# Nanobody substitutions against an Hpt domain

The starting design is a nanobody set against the helices of an Hpt domain-containing protein from Hyphomicrobiales.

Target: MSGPTSGSIHNRFRKRCRREHDWIDELINRNEPLSSDEEAELILRVHSLAGAGGTFGYPEISERALRTEQVMRETSCTGPESREAVEALLQALEAAAEE

Starting nanobody: QVQLVESGGGLVQAGGSLRLSCAASGLTSPPLLMGWFRQAPGKEREFVAAINFLGSTYYADSVKGRFTISRDNSKNTQYLQMNSLKPEDTAVYYCAADLFGDDVKRDDYLYWGQGTQVTVSS

Numbering is sequential along each chain. The binder's CDR3 puts Asp98, Asp102 and Asp108 around target Arg12, and Leu99, Phe100 and Leu110 against target Phe56. In CDR1, Pro30 and Leu32 meet target His47 and Arg16, while CDR2 covers target Glu41, Leu44 and Arg45.

All structures and binding changes here are computed, and none is confirmed by measurement. Each trial makes substitutions in the parent sequence, the best binder so far.

## Asp98→Glu and Asp108→Glu

With Asp98→Glu and Asp108→Glu in place, the binder is predicted to underperform the parent sequence badly. Both aspartates form salt bridges with target Arg12. Glutamate keeps the charge but adds a carbon, which may misplace it, and no reliable complex emerges.

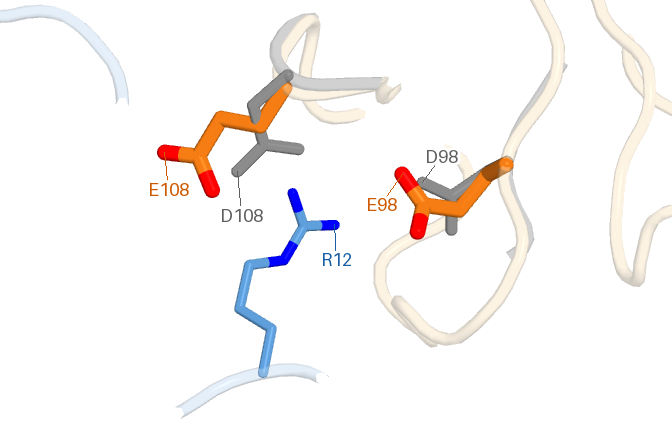
Asp98→Glu and Asp108→Glu overlaid on the parent pose near target Arg12, with old side chains gray, new ones orange and target residues blue. In every panel, a dashed line is a polar contact in that particular model; the description keeps to bonds found in a majority of the models.

## Pro30→Leu and Asp98→Glu

Under Pro30→Leu and Asp98→Glu, the modelled interface becomes much weaker. Pro30 rests against target His47 in the parent, but the variant's placement is uncertain. Glu98, shared with the previous trial, is a suspect.

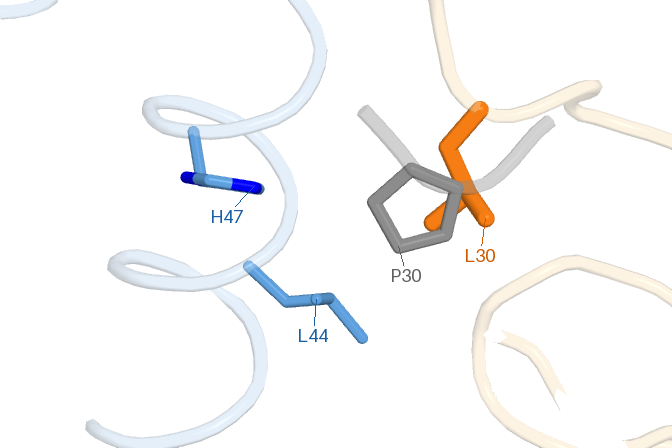
Pro30→Leu beside target Leu44 and His47.

## Asp98→Glu and Gly101→Glu

For the Asp98→Glu, Gly101→Glu variant, predicted affinity falls sharply. Gly101 only grazes target Arg19, and although an acid could pair with that arginine, no dependable pose results. The recurrence of Glu98 suggests that the bridge to target Arg12 needs the shorter aspartate.

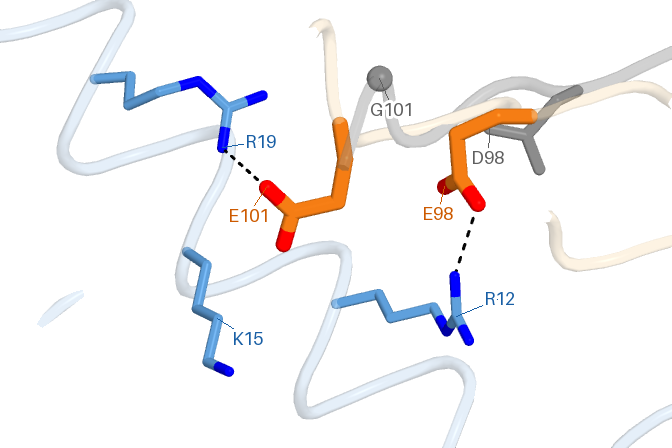
Gly101→Glu and Asp98→Glu with target Arg12, Lys15 and Arg19.

## Leu99→Thr and Phe100→Val

Leu99→Thr with Phe100→Val is predicted to be far weaker than the parent sequence. Leu99 lies against target Phe56, and Phe100 against target Ile9, Arg12, Phe13 and Phe56. Smaller, β-branched residues probably underfill this largely hydrophobic patch, though the variant's pose is too uncertain to show it.

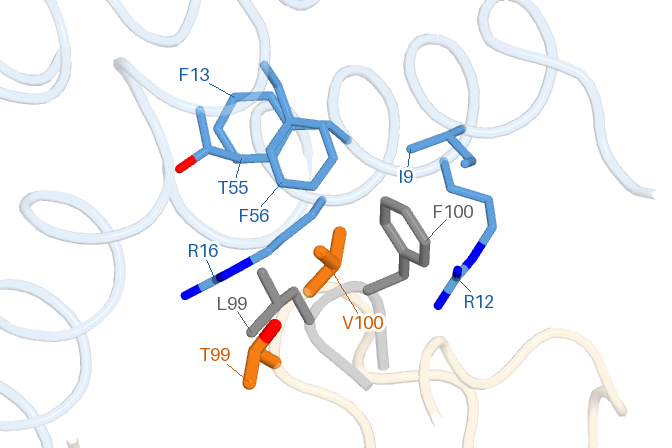
Leu99→Thr and Phe100→Val near target Ile9, Phe13 and Phe56.

## Leu99→Phe and Phe100→Trp

With Leu99→Phe and Phe100→Trp, computed binding goes down steeply. No trustworthy complex forms. Larger rings may crowd the same patch or disturb the backbone hydrogen bonds from these positions to target Arg16 and Arg19.

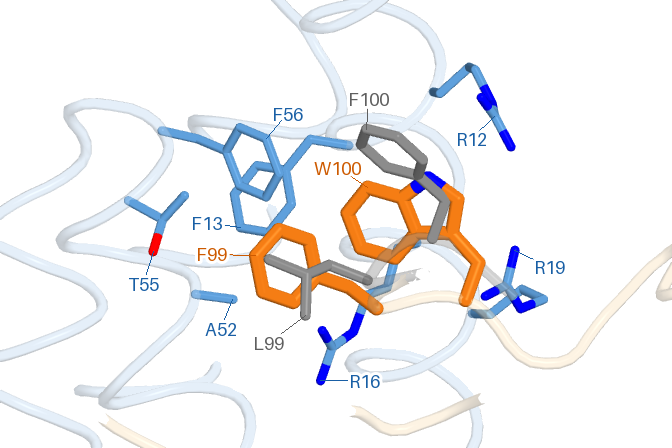
Leu99→Phe and Phe100→Trp overlaid on the parent pose near target Phe13, Arg16 and Phe56.

## Pro30→Leu and Arg106→Ser

The Pro30→Leu, Arg106→Ser variant is expected to bind far more strongly, and becomes the parent sequence. Where proline meets target His47, leucine lies against target Ser48 and makes a backbone hydrogen bond with it. Binder Ser29 gains a hydrogen bond to the backbone of target Ala52, so removing the rigid proline may let CDR1 settle.

Position 106 makes no lasting contact either way, but losing a positive charge could help opposite an arginine-rich face. The two effects cannot be separated. The result also points to Glu98 as the problem in the earlier Leu30 variant.

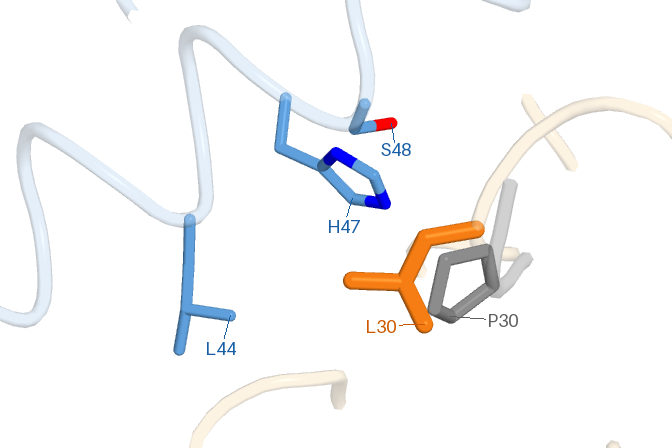
Pro30→Leu with target Leu44, His47 and Ser48.

## Gly101→Ser and Asp108→Glu

With Gly101→Ser and Asp108→Glu in place, the binder is predicted to underperform the parent sequence. Ser101, like glycine, only brushes target Arg19. Glu108 keeps the backbone hydrogen bond to target Arg12 but loses the salt bridge and a contact with target Pro4. Binder Asp102 gains a bridge to target Arg19, while Phe100 loses its packing against target Ile9.

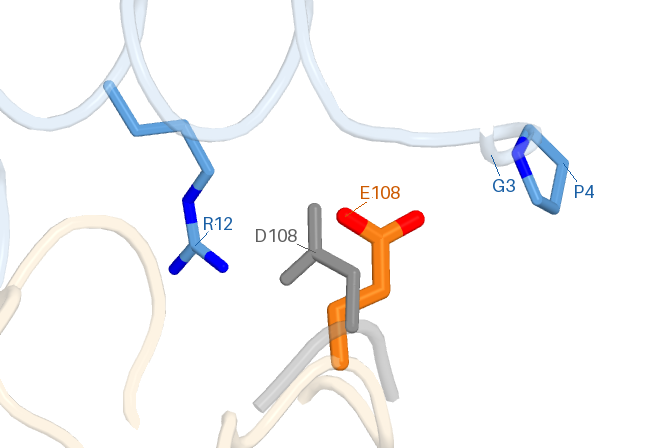
Asp108→Glu near target Pro4 and Arg12.

## Asp102→Glu and Asp108→Glu

Under Asp102→Glu and Asp108→Glu, the modelled interface becomes stronger, and both are carried forward. The longer Glu102 keeps its salt bridge to target Arg12 and now also packs against it, plausibly offsetting the bridge that Glu108 again gives up. Since Glu108 appears in both outcomes, its partner substitution likely makes the difference.

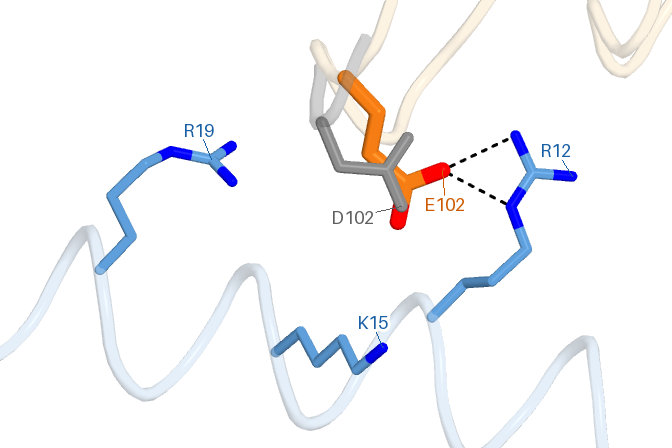
Asp102→Glu with target Arg12, Lys15 and Arg19.

## Ser29→Arg and Leu110→Arg

For the Ser29→Arg, Leu110→Arg variant, predicted affinity drops greatly. Ser29 sits close against target Gly51 and Ala52, hydrogen bonding to the backbone of target Ser48 and Ala52, and Leu110 touches target Phe56. Bulky, positive arginine seems ill-suited to either site, and the binder finds no convincing position.

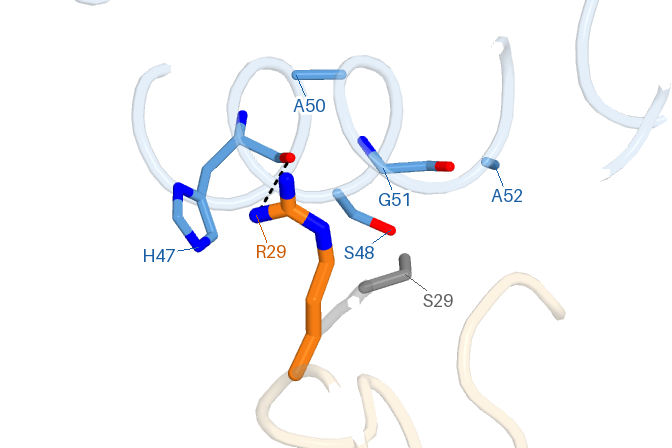
Ser29→Arg near target Ser48, Gly51 and Ala52.

## Phe53→Tyr and Leu99→Glu

Phe53→Tyr with Leu99→Glu is computed to be much weaker than the parent sequence. Tyr53 adds a hydrogen bond to target Arg45, and Glu99 a salt bridge to target Arg16. However, binder positions 30 and 53 both lose contact with target Leu44, and Ser29 loses its hydrogen bonds to the target backbone. The new polar contacts apparently cannot make up for this.

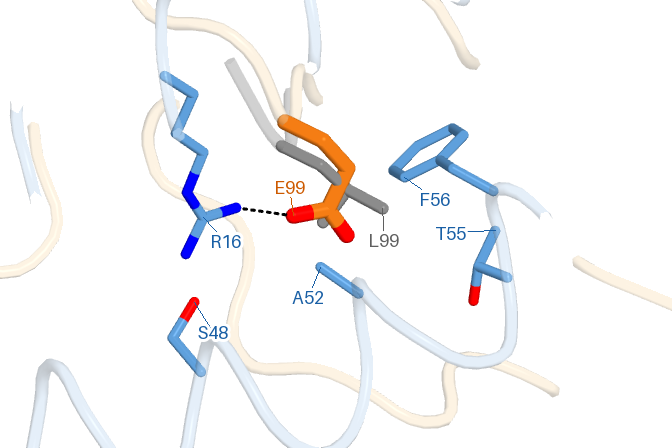
Leu99→Glu near target Arg16 and Phe56.

## Leu99→Asp and Gly101→His

With Leu99→Asp and Gly101→His, predicted binding goes down markedly. Aspartate replaces the hydrophobic contact on target Phe56 with a charge, and histidine adds bulk near target Arg19. Either could explain why no reliable pose is found.

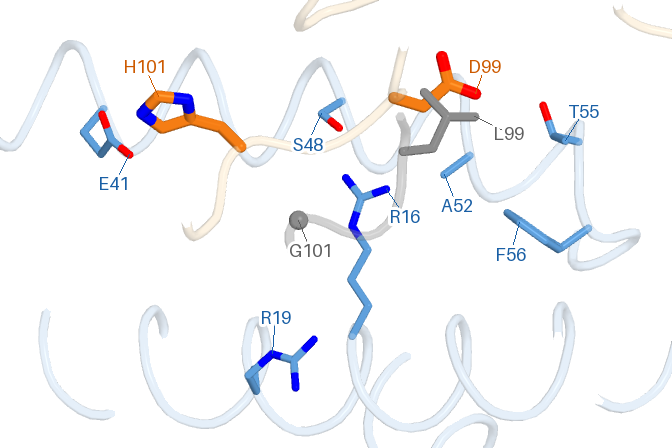
Leu99→Asp and Gly101→His near target Arg16, Arg19 and Phe56.

## Leu30→Val and Glu102→Leu

The Leu30→Val, Glu102→Leu variant is expected to bind far less strongly. Valine may be too short to span target Leu44, His47 and Ser48 as Leu30 does, and Leu102 cannot form a salt bridge with target Arg12. The variant's own contacts are unresolved.

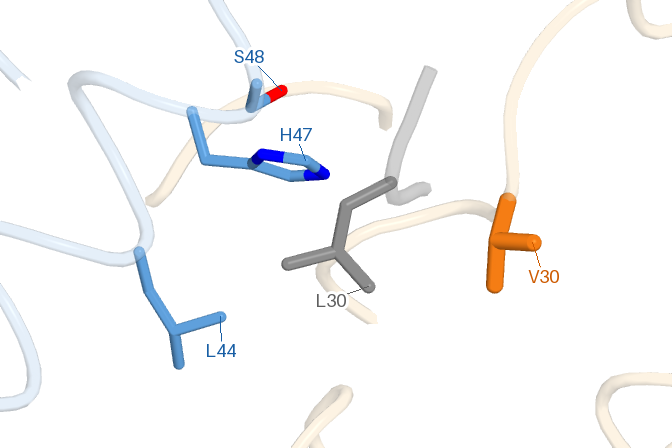
Leu30→Val with target Leu44, His47 and Ser48.

## Leu54→Phe and Phe100→Tyr

With Leu54→Phe and Phe100→Tyr in place, the binder is predicted to trail the parent sequence by a wide margin. Leu54 rests on target Glu41, where a ring may not fit, and tyrosine brings a hydroxyl to the nonpolar patch at target Phe13. With the pose uncertain, neither can be singled out.

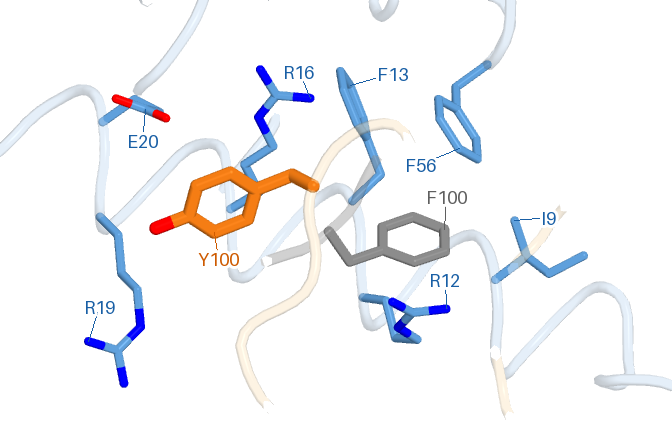
Phe100→Tyr near target Ile9, Phe13 and Phe56.

## Leu30→Asn and Leu99→Gln

Under Leu30→Asn and Leu99→Gln, the modelled interface becomes far weaker. Gln99 retains leucine's contacts with target Arg16 and Phe56, but Asn30 leaves target Leu44 and His47 and only skims Ser48. Binder Ser29 loses its hydrogen bonds to the target backbone, despite a new bond from Thr28 to target Thr55. Leu30 seems to help seat CDR1.

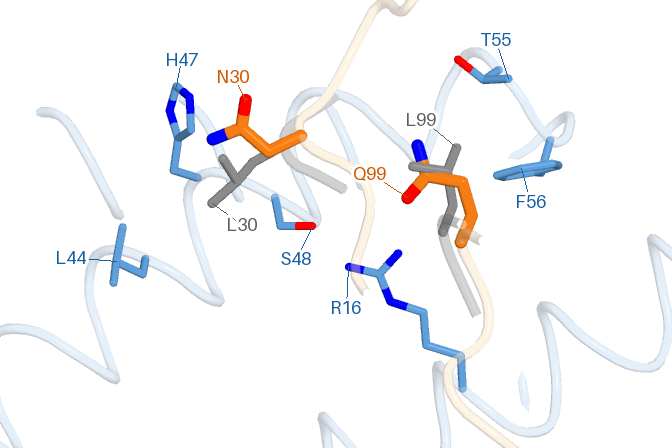
Leu30→Asn and Leu99→Gln near target Arg16, Ser48 and Phe56.

## Thr28→Ile and Ser56→Asn

For the Thr28→Ile, Ser56→Asn variant, predicted affinity rises, and it becomes the parent sequence. Ile28 lightly touches target Gly54 as well as the Gly51 and Thr55 that threonine reaches. Binder position 56 has no persistent contact either way. Extra nonpolar cover may help, but these contacts hardly explain the gain.

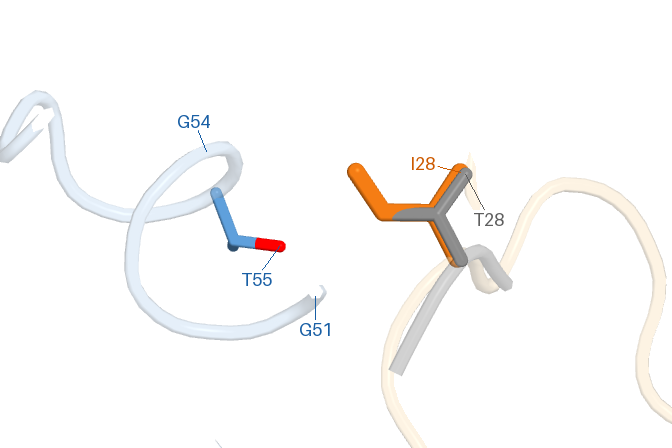
Thr28→Ile with target Gly51, Gly54 and Thr55.

## Leu99→Phe and Tyr111→Ser

Leu99→Phe with Tyr111→Ser is predicted to be far weaker than the parent sequence. Phe99 keeps leucine's contacts with target Arg16 and Phe56, and Ser111 loses only a glancing touch on target Thr55. The contacts do not account for so large a drop.

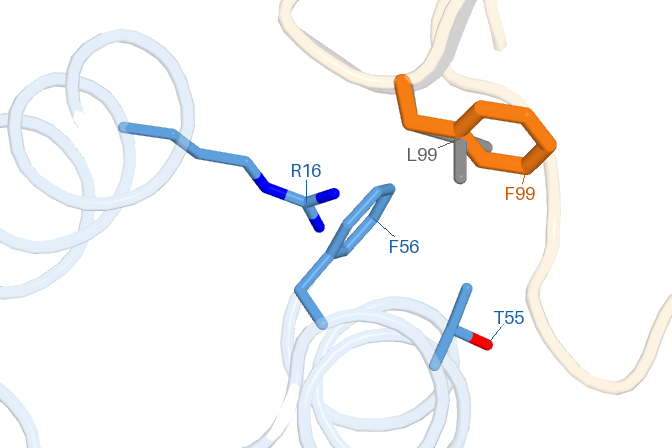
Leu99→Phe near target Arg16, Thr55 and Phe56.

## The final design

The best design carries Thr28→Ile, Pro30→Leu, Ser56→Asn, Asp102→Glu, Arg106→Ser and Asp108→Glu. It has a confidently modelled interface and is predicted to bind far better than the start.

Final nanobody: QVQLVESGGGLVQAGGSLRLSCAASGLISLPLLMGWFRQAPGKEREFVAAINFLGNTYYADSVKGRFTISRDNSKNTQYLQMNSLKPEDTAVYYCAADLFGEDVKSDEYLYWGQGTQVTVSS

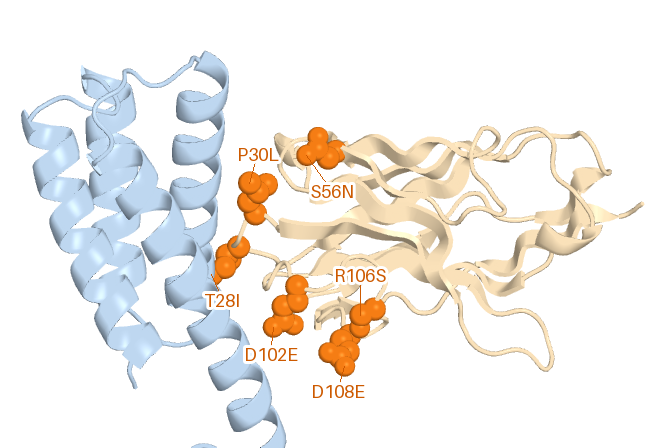
The final complex, with target pale blue, binder pale orange and side chains that differ from the start as orange spheres.

## What the target wants

The predictions favor acids around target Arg12: a short aspartate at binder position 98 and a longer glutamate at 102, with glutamate tolerated at 108. They favor hydrophobic Leu99, Phe100 and Leu110 over the patch formed by target Ile9, Phe13 and Phe56. Along the helix bearing target Leu44 to Ala52, they favor a small hydrogen-bonding Ser29 and a nonpolar Leu30, with Phe53 and Leu54 covering target Glu41 to Arg45.

Because substitutions come in pairs, individual blame is tentative. Still, the predictions argue against lengthening Asp98, resizing or adding polarity to Leu99 and Phe100, placing arginine at 29 or 110, and trading the CDR1 contacts for new polar ones elsewhere.